# A helical minibinder against a PadR family regulator

A tyrosine on one of the target's helices lies at the centre of the site studied here, between a serine and an alanine on the same helical face. Nearby are another tyrosine, a tryptophan on a strand and an arginine-rich loop. The target is a PadR family transcriptional regulator from Pseudomonadota, possibly one domain of it, and the binder was a 65-residue miniprotein that met it with two helices.

Target sequence: MKMSQSGLLVLKVFLEHASAPIYGYTLMQAAGISSGTLYPLLARFEAEGLLTSAWETSDPAKAGRPRRRLYRMTAHGTRVATEVLSQLRGGVLV

Starting binder: MDRREIIRRQYERQLEQALDRFKEAIARAEAAGEDVEEVFREMRRFFRERQRIYERQLRELDASQ

Backbone model:
């Protein structure tokens, strides 16, 4: 798969968060990319099995806010990200 | 919750809901053998425009304060 600079930035953010779930807005801020770039990448990565997403399961009343979408890198995505980024000297692009 | 945070959360919700719609469009294009890359181009245009609108809303909020 050909990987754009923005794609690499997103993968690096996930690895920096130990592949823990991340909100979409947090991804935009951490990767420094626009929604017009981020969301097509998220859709492509999910279609390729690199990540999954789901609405958070927290109780909105207890949390004091509406549910948000969480993105999580899969085991396959972690392996791909690690391999691609190691070839580029550990995230020199970020 | 202040007005800025309300606007931000509405924007985020709109982005996430639109992503679900586009994921369905990608699946339909793949099943039909159509140009999936056109769907991704359409997604980029859509989300870029939503961000411009969001940023305008924030500027208007700041100007009203």
């Amino acid at each position: 798969m050909k990987m754009s600079q923005s794609g690499l930035l997103v993968l690096k953010v996930f690895l920096e968060h130990a592949s823990a779930p991340i909100y979409g807005y947090t991804l935009m801020q951490a990767a420094g990319i626009s929604s017009g770039t981020l969301y097509p990448l998220l859709a492509r990565f999910e279609a390729e099995g690199l990540l999954t997403s789901a609405w958070e399961t927290s109780d909105p009343a207890k949390a004091g806010r509406p549910r948000r979408r969480l993105y999580r890198m899969t085991a396959h995505g972690t392996r791909v990200a690690t391999e691609v980024l190691s070839q580029l000297r550990g995230g020199v692009l970020v | 919750m202040d007005r800025r945070e309300i606007i931000r959360r509405q924007y985020e919700r709109q982005l996430e809901q639109a992503l679900d719609r586009f994921k369905e469009a990608i699946a339909r294009a793949e099943a039909a053998g159509e140009d999936v890359e056109e769907v991704f181009r359409e997604m980029r245009r859509f989300f870029r425009e939503r961000q411009r609108i969001y940023e305008r809303q924030l500027r208007e909020l700041d100007a009203s304060q």

Every structure and outcome below is a computer prediction, with binding judged from the modelled interface and never measured. In each step, a script edited the current lead, meaning the best binder so far, and the variant was compared with it.

## The target's Ala43 patch, Tyr25 and loop

Step 1 made M43L in binder helix 2, where methionine rested on the target's Pro40 and Ala43. The variant was predicted to bind far worse than the current lead. No reliable docking emerged, so contacts cannot explain why so conservative an edit cost so much.

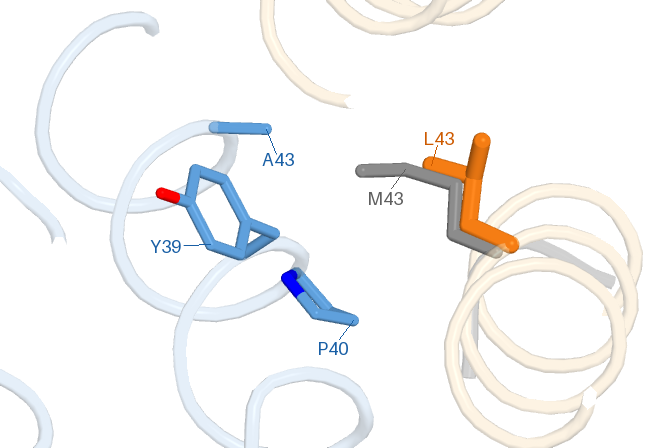
M43L overlaid on the earlier pose beside target Tyr39, Pro40 and Ala43, with the old side chain gray, the new one orange and target residues blue. These views use one predicted model apiece and draw its polar contacts as dashes; the discussion ignores those that don't recur across predictions.

Step 2, E12D, shortened a helix 1 glutamate that lay against the target's Tyr25. On assessment, the binder greatly underperformed the current lead in prediction. It had no dependable placement; aspartate keeps the charge, so lost reach may have been responsible.

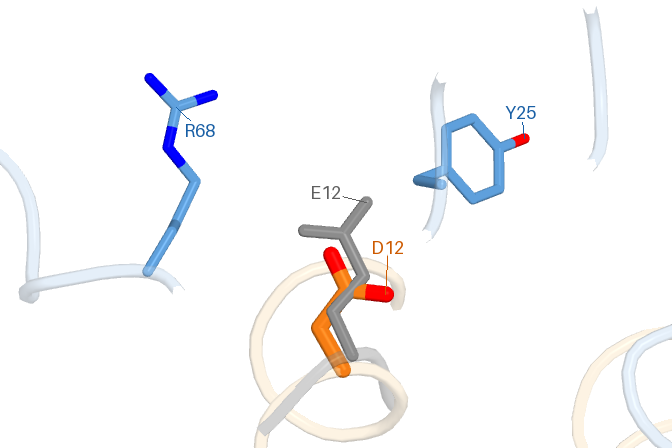
E12D overlaid on the earlier pose, with target Tyr25 and Arg68.

Step 3, R13D, reversed the charge of the neighbouring residue, which leaned on the target's Pro66. Predicted affinity rose, and the variant became the current lead. Asp13 only grazed the target's Trp55, Pro66 and Arg67, while binder Leu19 gained contact with target Leu42. The benefit probably came from putting a negative charge in place of a positive one beside the arginine-rich loop.

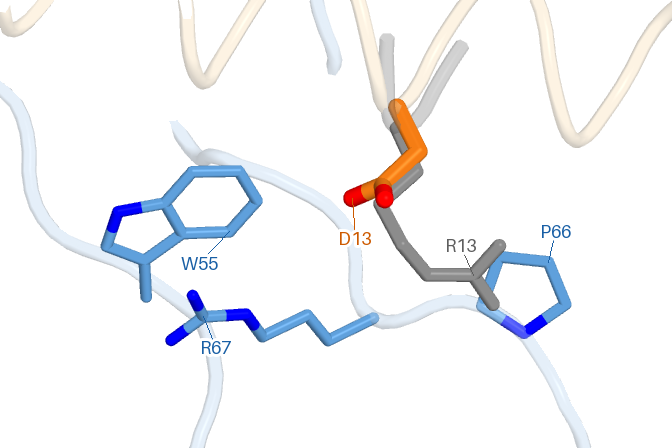
R13D with target Trp55, Pro66 and Arg67.

## Binder helix 2 around the target's Arg44

In step 4, E37D shortened a glutamate that formed a salt bridge with the target's Arg44. The variant roughly matched the current lead as a predicted binder and was not adopted. Asp37 held no lasting contact, which suggests that the bridge contributed little.

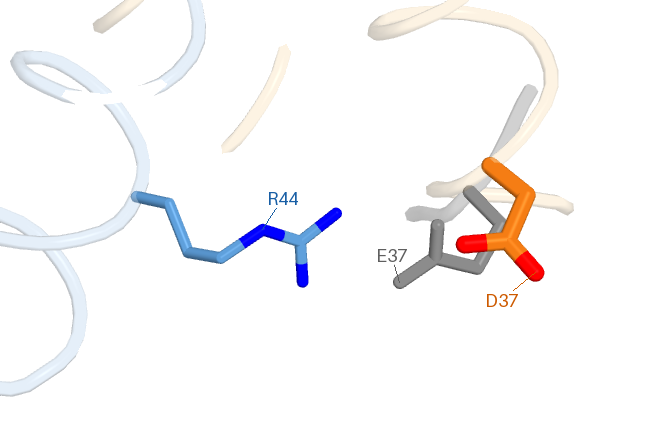
E37D with target Arg44.

Step 5 combined E37F, at that same bridge, with F47A, which removed a ring lying on the target's Tyr39. The pair fell far short of the current lead in predicted binding. No trustworthy complex was found. Since the bridge had seemed dispensable, losing the ring is the likelier cause, although neither edit was tested alone.

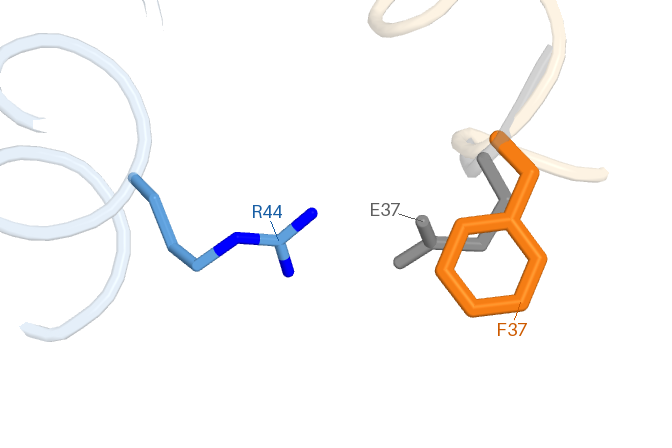
E37F overlaid on the earlier pose, with target Arg44.

Step 6, F40G, deleted a side chain that covered the target's Ala43 and Arg44. Computed affinity fell. Gly40 made no steady contact, and binder Gln17 and Asp20 lost their hold on the target's Trp55. Glycine presumably left the patch bare and may also have loosened the helix.

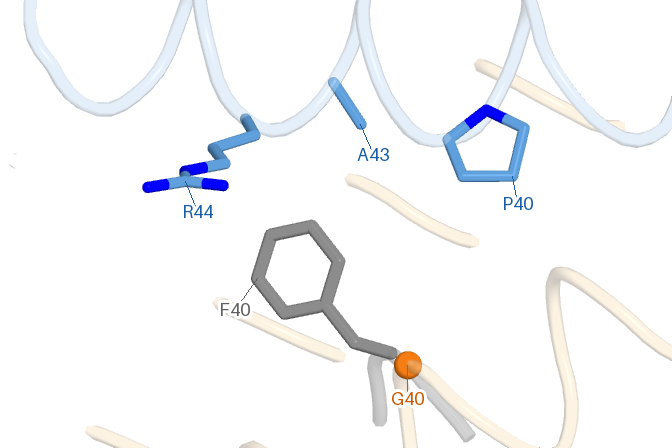
F40G with target Pro40, Ala43 and Arg44.

## The flanks of the target's Tyr39

Step 7 paired E16K with Q51E. Binder Glu16 hydrogen-bonded to the target's Tyr39 and Tyr71 and lay against Trp55 and Arg69, while binder Gln51 only brushed target Ser34 to Gly36. The current lead remained by far the better predicted binder. The variant found no convincing position. Lysine cannot accept those hydrogen bonds and would bring positive charge near Arg69, but Q51E may share the blame.

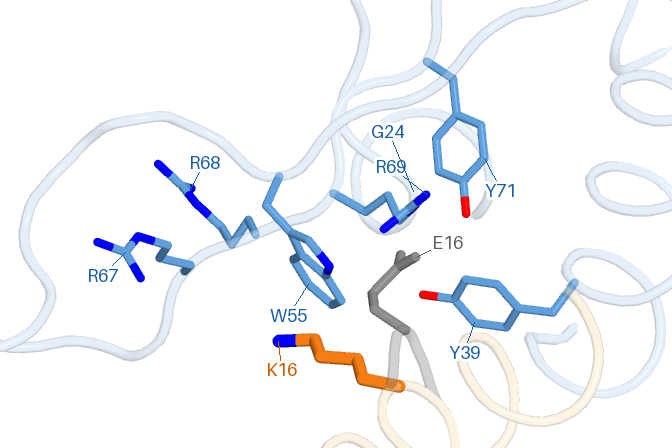
E16K with target Tyr39, Trp55, Arg69 and Tyr71.

Step 8, E12N, returned to the glutamate on the target's Tyr25. This binder was predicted to perform far below the current lead, and its docking was uncertain. A short acid and a short amide had now both failed, consistent with a need for glutamate's length.

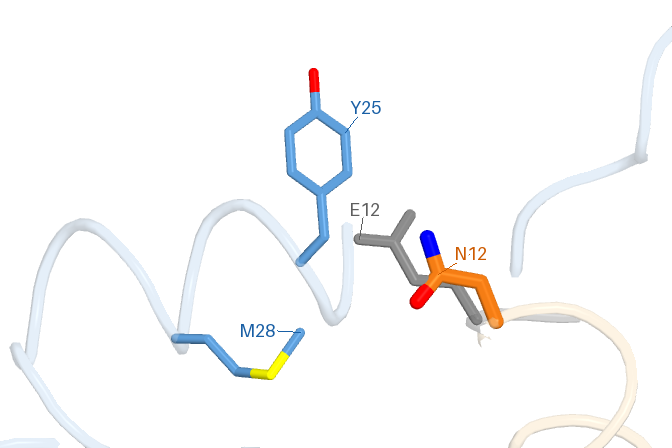
E12N overlaid on the earlier pose, with target Tyr25 and Met28.

Step 9 made L19Y and R48A. Binder Leu19 sat among the target's Tyr39, Leu42, Ala43 and Tyr71, whereas binder Arg48 had no stable partner. Predicted affinity rose sharply, and both edits entered the current lead. Tyr19 kept the leucine's contacts, extended to target Arg69, and hydrogen-bonded to Glu46 and the backbone of Leu42. Binder Ala48 scarcely met target Gly36. A ring tipped with a hydroxyl seems suited to this hydrophobic pocket with a polar edge, though the step did not separate the two edits.

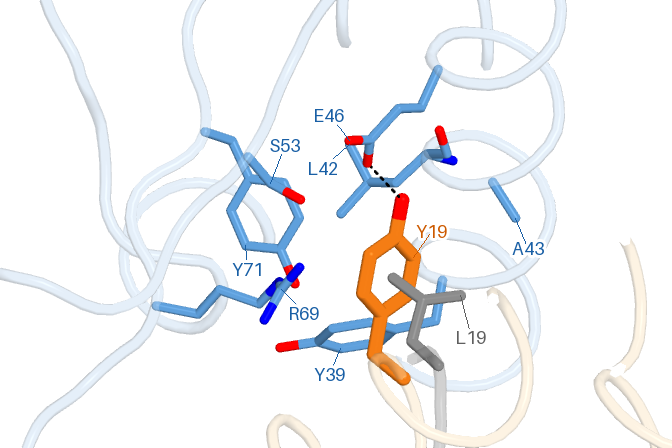
L19Y with target Tyr39, Leu42, Ala43, Glu46, Arg69 and Tyr71.

Step 10 introduced Q17L and F47H. Binder Gln17 rested on the target's Trp55; binder Phe47 lay on Ser35 and Tyr39, with a backbone hydrogen bond to Ser35. The current lead stayed ahead in predicted binding. Leu17 still met Trp55, and His47 touched Ser35, Gly36 and Tyr39, but the backbone bond vanished and binder Leu15 and Gln51 also lost contacts there. The smaller, more polar histidine may have unsettled this corner, although a role for Q17L cannot be excluded.

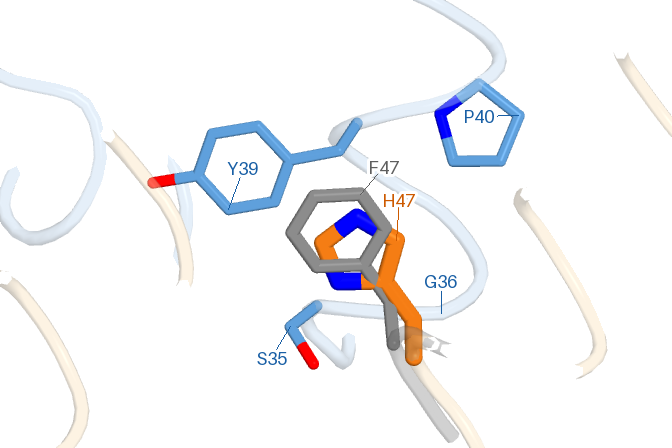
F47H with target Ser35, Gly36, Tyr39 and Pro40.

## The hydrophobic centre and the target's loop

Step 11 retried M43L, with methionine now touching the target's Tyr39 as well as Pro40 and Ala43. The variant was predicted to perform like the current lead, which was retained. Leu43 kept Pro40 and Ala43 but not Tyr39. The contrast with step 1 suggests that the improved interface could absorb an edit the starting design could not.

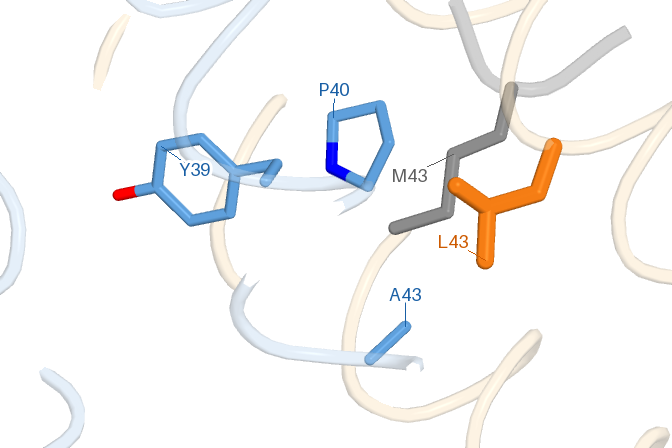
M43L with target Tyr39, Pro40 and Ala43.

Step 12, R9Y, replaced a helix 1 arginine that by then had no persistent contact. Modelled affinity rose, and the edit was carried forward. Tyr9 settled against the target's Arg65, Pro66 and Arg68, and binder Tyr54 gained contact with target Tyr25. A neutral aromatic ring can lie against proline and arginine without charge repulsion, which plausibly explains the gain.

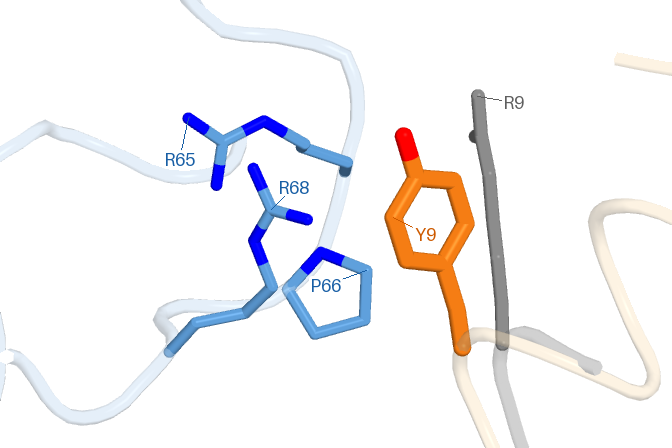
R9Y with target Arg65, Pro66 and Arg68.

Step 13 applied M43D and F47N to helix 2 residues that together covered the target's Ser35, Tyr39, Pro40 and Ala43. The current lead was much the better binder in prediction. The variant docked differently, with Asp43 touching only Tyr39 and Asn47 holding nothing steadily. Together, these small polar residues probably removed too much hydrophobic surface.

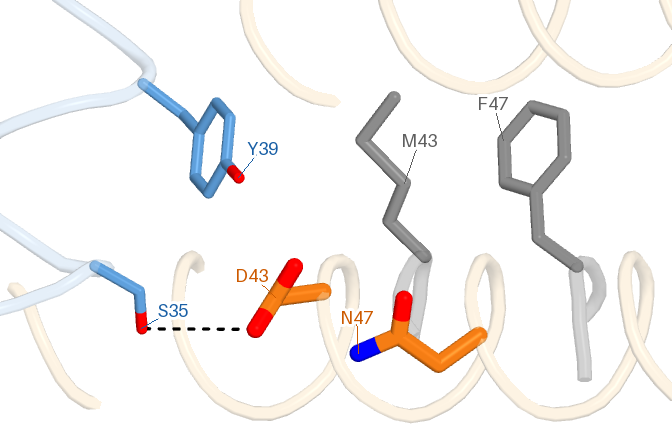
M43D and F47N with target Ser35 and Tyr39, the old binder overlaid on the new pose.

Step 14, Y19I, replaced the tyrosine that filled the pocket beside the target's Tyr39 and bonded to Glu46 and the backbone of Leu42 and Ala43. The binder underperformed the current lead in the model. Ile19 still touched Tyr39, Ala43 and Arg69, but lost Leu42, Tyr71 and the hydrogen bonds. This single edit supports the inference that tyrosine's reach and hydroxyl contributed in step 9.

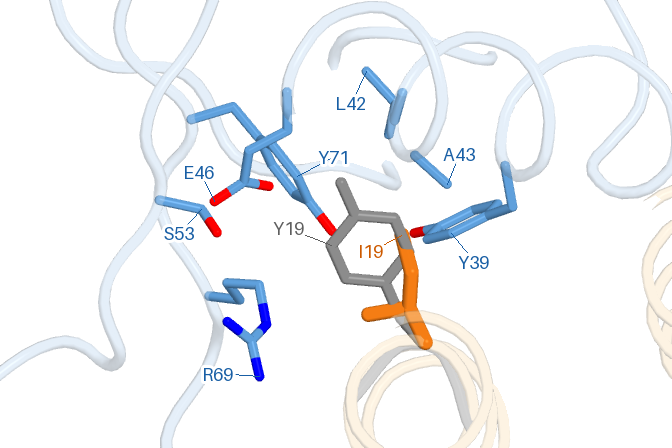
Y19I with target Tyr39, Leu42, Ala43, Glu46, Arg69 and Tyr71.

## Polar groups across the interface

Step 15, Y11F, removed the hydroxyl from a helix 1 tyrosine that lay on the target's Tyr25 and hydrogen-bonded to Ser35. Predicted affinity stayed about where it was, and the lead was unchanged. Phe11 remained on Tyr25 and also met target Met28, so the bond was apparently dispensable or offset by new packing.

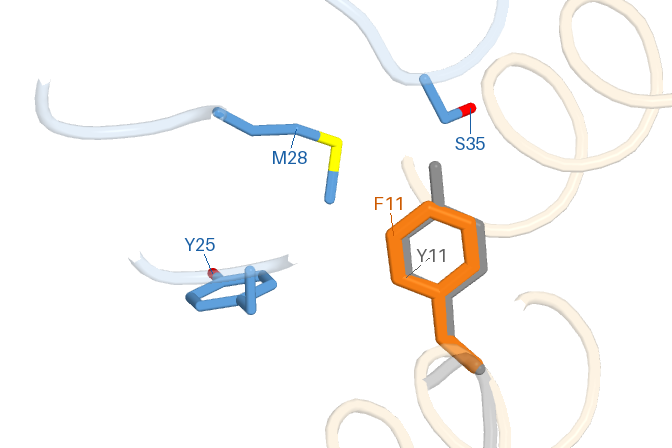
Y11F with target Tyr25, Met28 and Ser35.

Step 16, F40Y, added a hydroxyl to the ring covering the target's Pro40, Ala43 and Arg44. The variant about equalled the current lead in computed binding and was set aside. Tyr40 made the same contacts and no new bond. Taken with F40G, this suggests that the ring's bulk was what mattered.

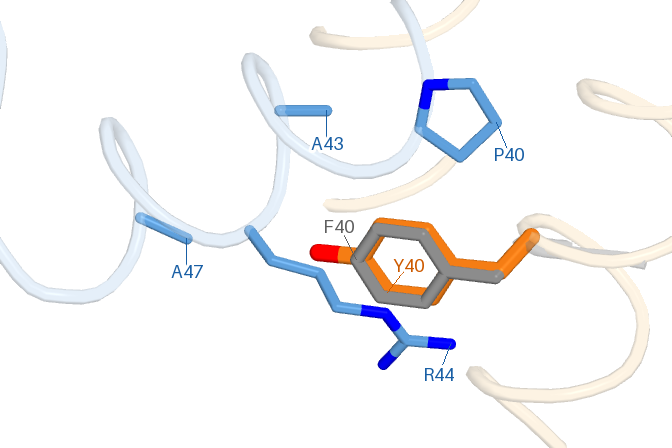
F40Y with target Pro40, Ala43, Arg44 and Ala47.

Step 17, D20N, neutralised a helix 1 aspartate that formed a salt bridge with the target's Arg69 and a hydrogen bond with Trp55. It was predicted to bind much like the current lead, which stood. Asn20 hydrogen-bonded to Arg69 instead, so a neutral polar partner seemed sufficient.

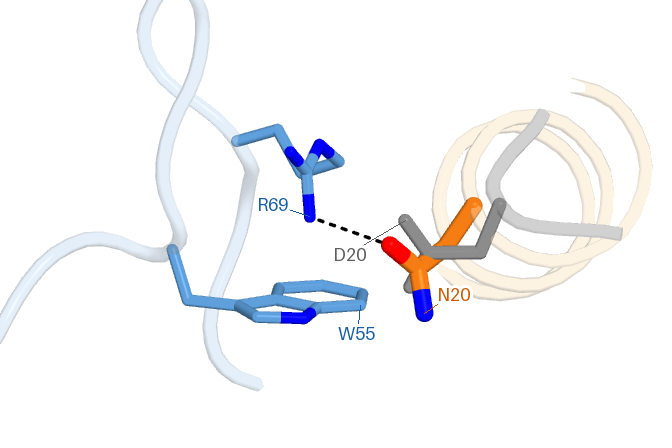
D20N with target Trp55 and Arg69.

Step 18 combined E16Q, at the glutamate bonded to the target's Tyr39 and Tyr71, with E30R, at a helix 1 position lacking any regular contact. Predicted affinity fell. Gln16 lost both tyrosines, lying instead against target Trp55, Arg68 and Arg69 and bonding to the Arg69 backbone, while binder Arg30 only skimmed target Ala47. As in step 7, losing the carboxylate is the likely cause, but the second edit leaves this unproven.

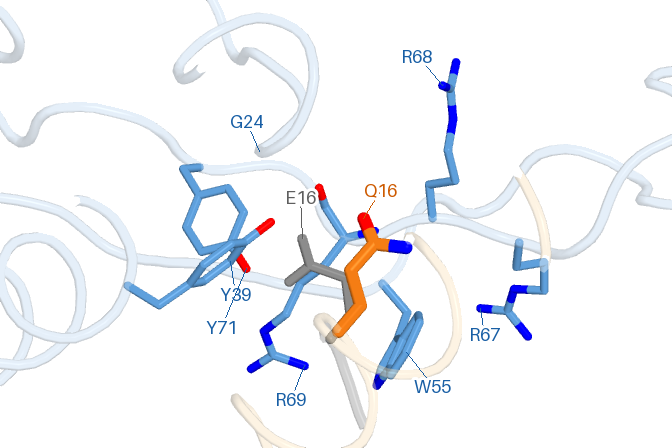
E16Q with target Tyr39, Trp55, Arg68, Arg69 and Tyr71.

Step 19, Y54F, altered a helix 2 tyrosine that both rested on and hydrogen-bonded to the target's Tyr25. The variant matched the current lead as a predicted binder and did not replace it. Phe54 kept the packing without the bond, implying that the hydroxyl added little.

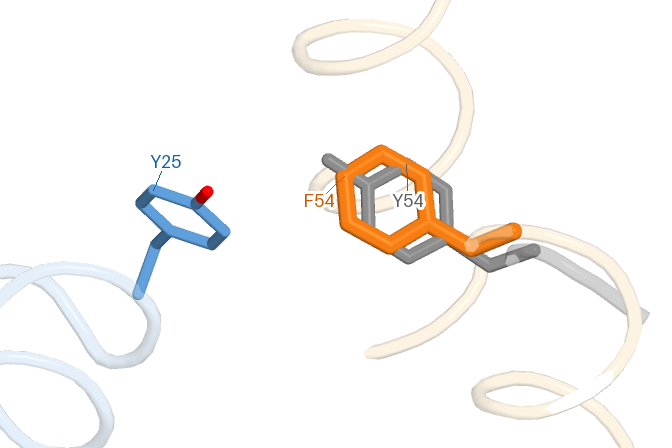
Y54F with target Tyr25.

## What the target asks of a binder

The best design was the lead from step 12, carrying R9Y, R13D, L19Y and R48A. It had a confidently modelled interface and was predicted to bind far better than the starting design.

Final binder: MDRREIIRYQYEDQLEQAYDRFKEAIARAEAAGEDVEEVFREMRRFFAERQRIYERQLRELDASQ

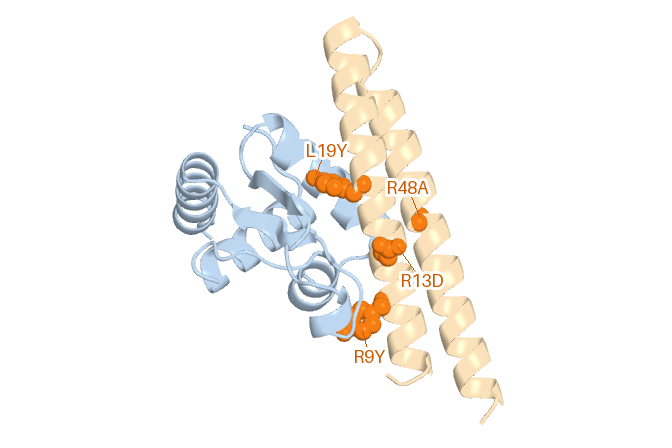
The final complex, with the target pale blue, the binder pale orange and side chains that differ from the start as orange spheres.

The predictions favor a hydrophobic centre over the target's Tyr39, Pro40 and Ala43. In the binder, this means tyrosine at position 19, reaching the pocket's polar edge, and phenylalanine or tyrosine at 40. Position 43 took methionine or, in the improved design, leucine. Phenylalanine at 47 and glutamate at 16, which bonds to the target's Tyr39 and Tyr71, appear worth keeping, though both were changed only in paired edits. Position 12 favors a full-length glutamate against target Tyr25, and the target's arginine-rich loop favors tyrosine at binder position 9 and aspartate at 13.

The hydroxyls of binder residues 11 and 54 and the salt bridges from 20 and 37 each seemed optional. The predictions argue against shortening position 12, removing the acid at 16, placing arginine at 9 or 13 beside the basic loop, and trading the large hydrophobic side chains of the centre for small or polar ones.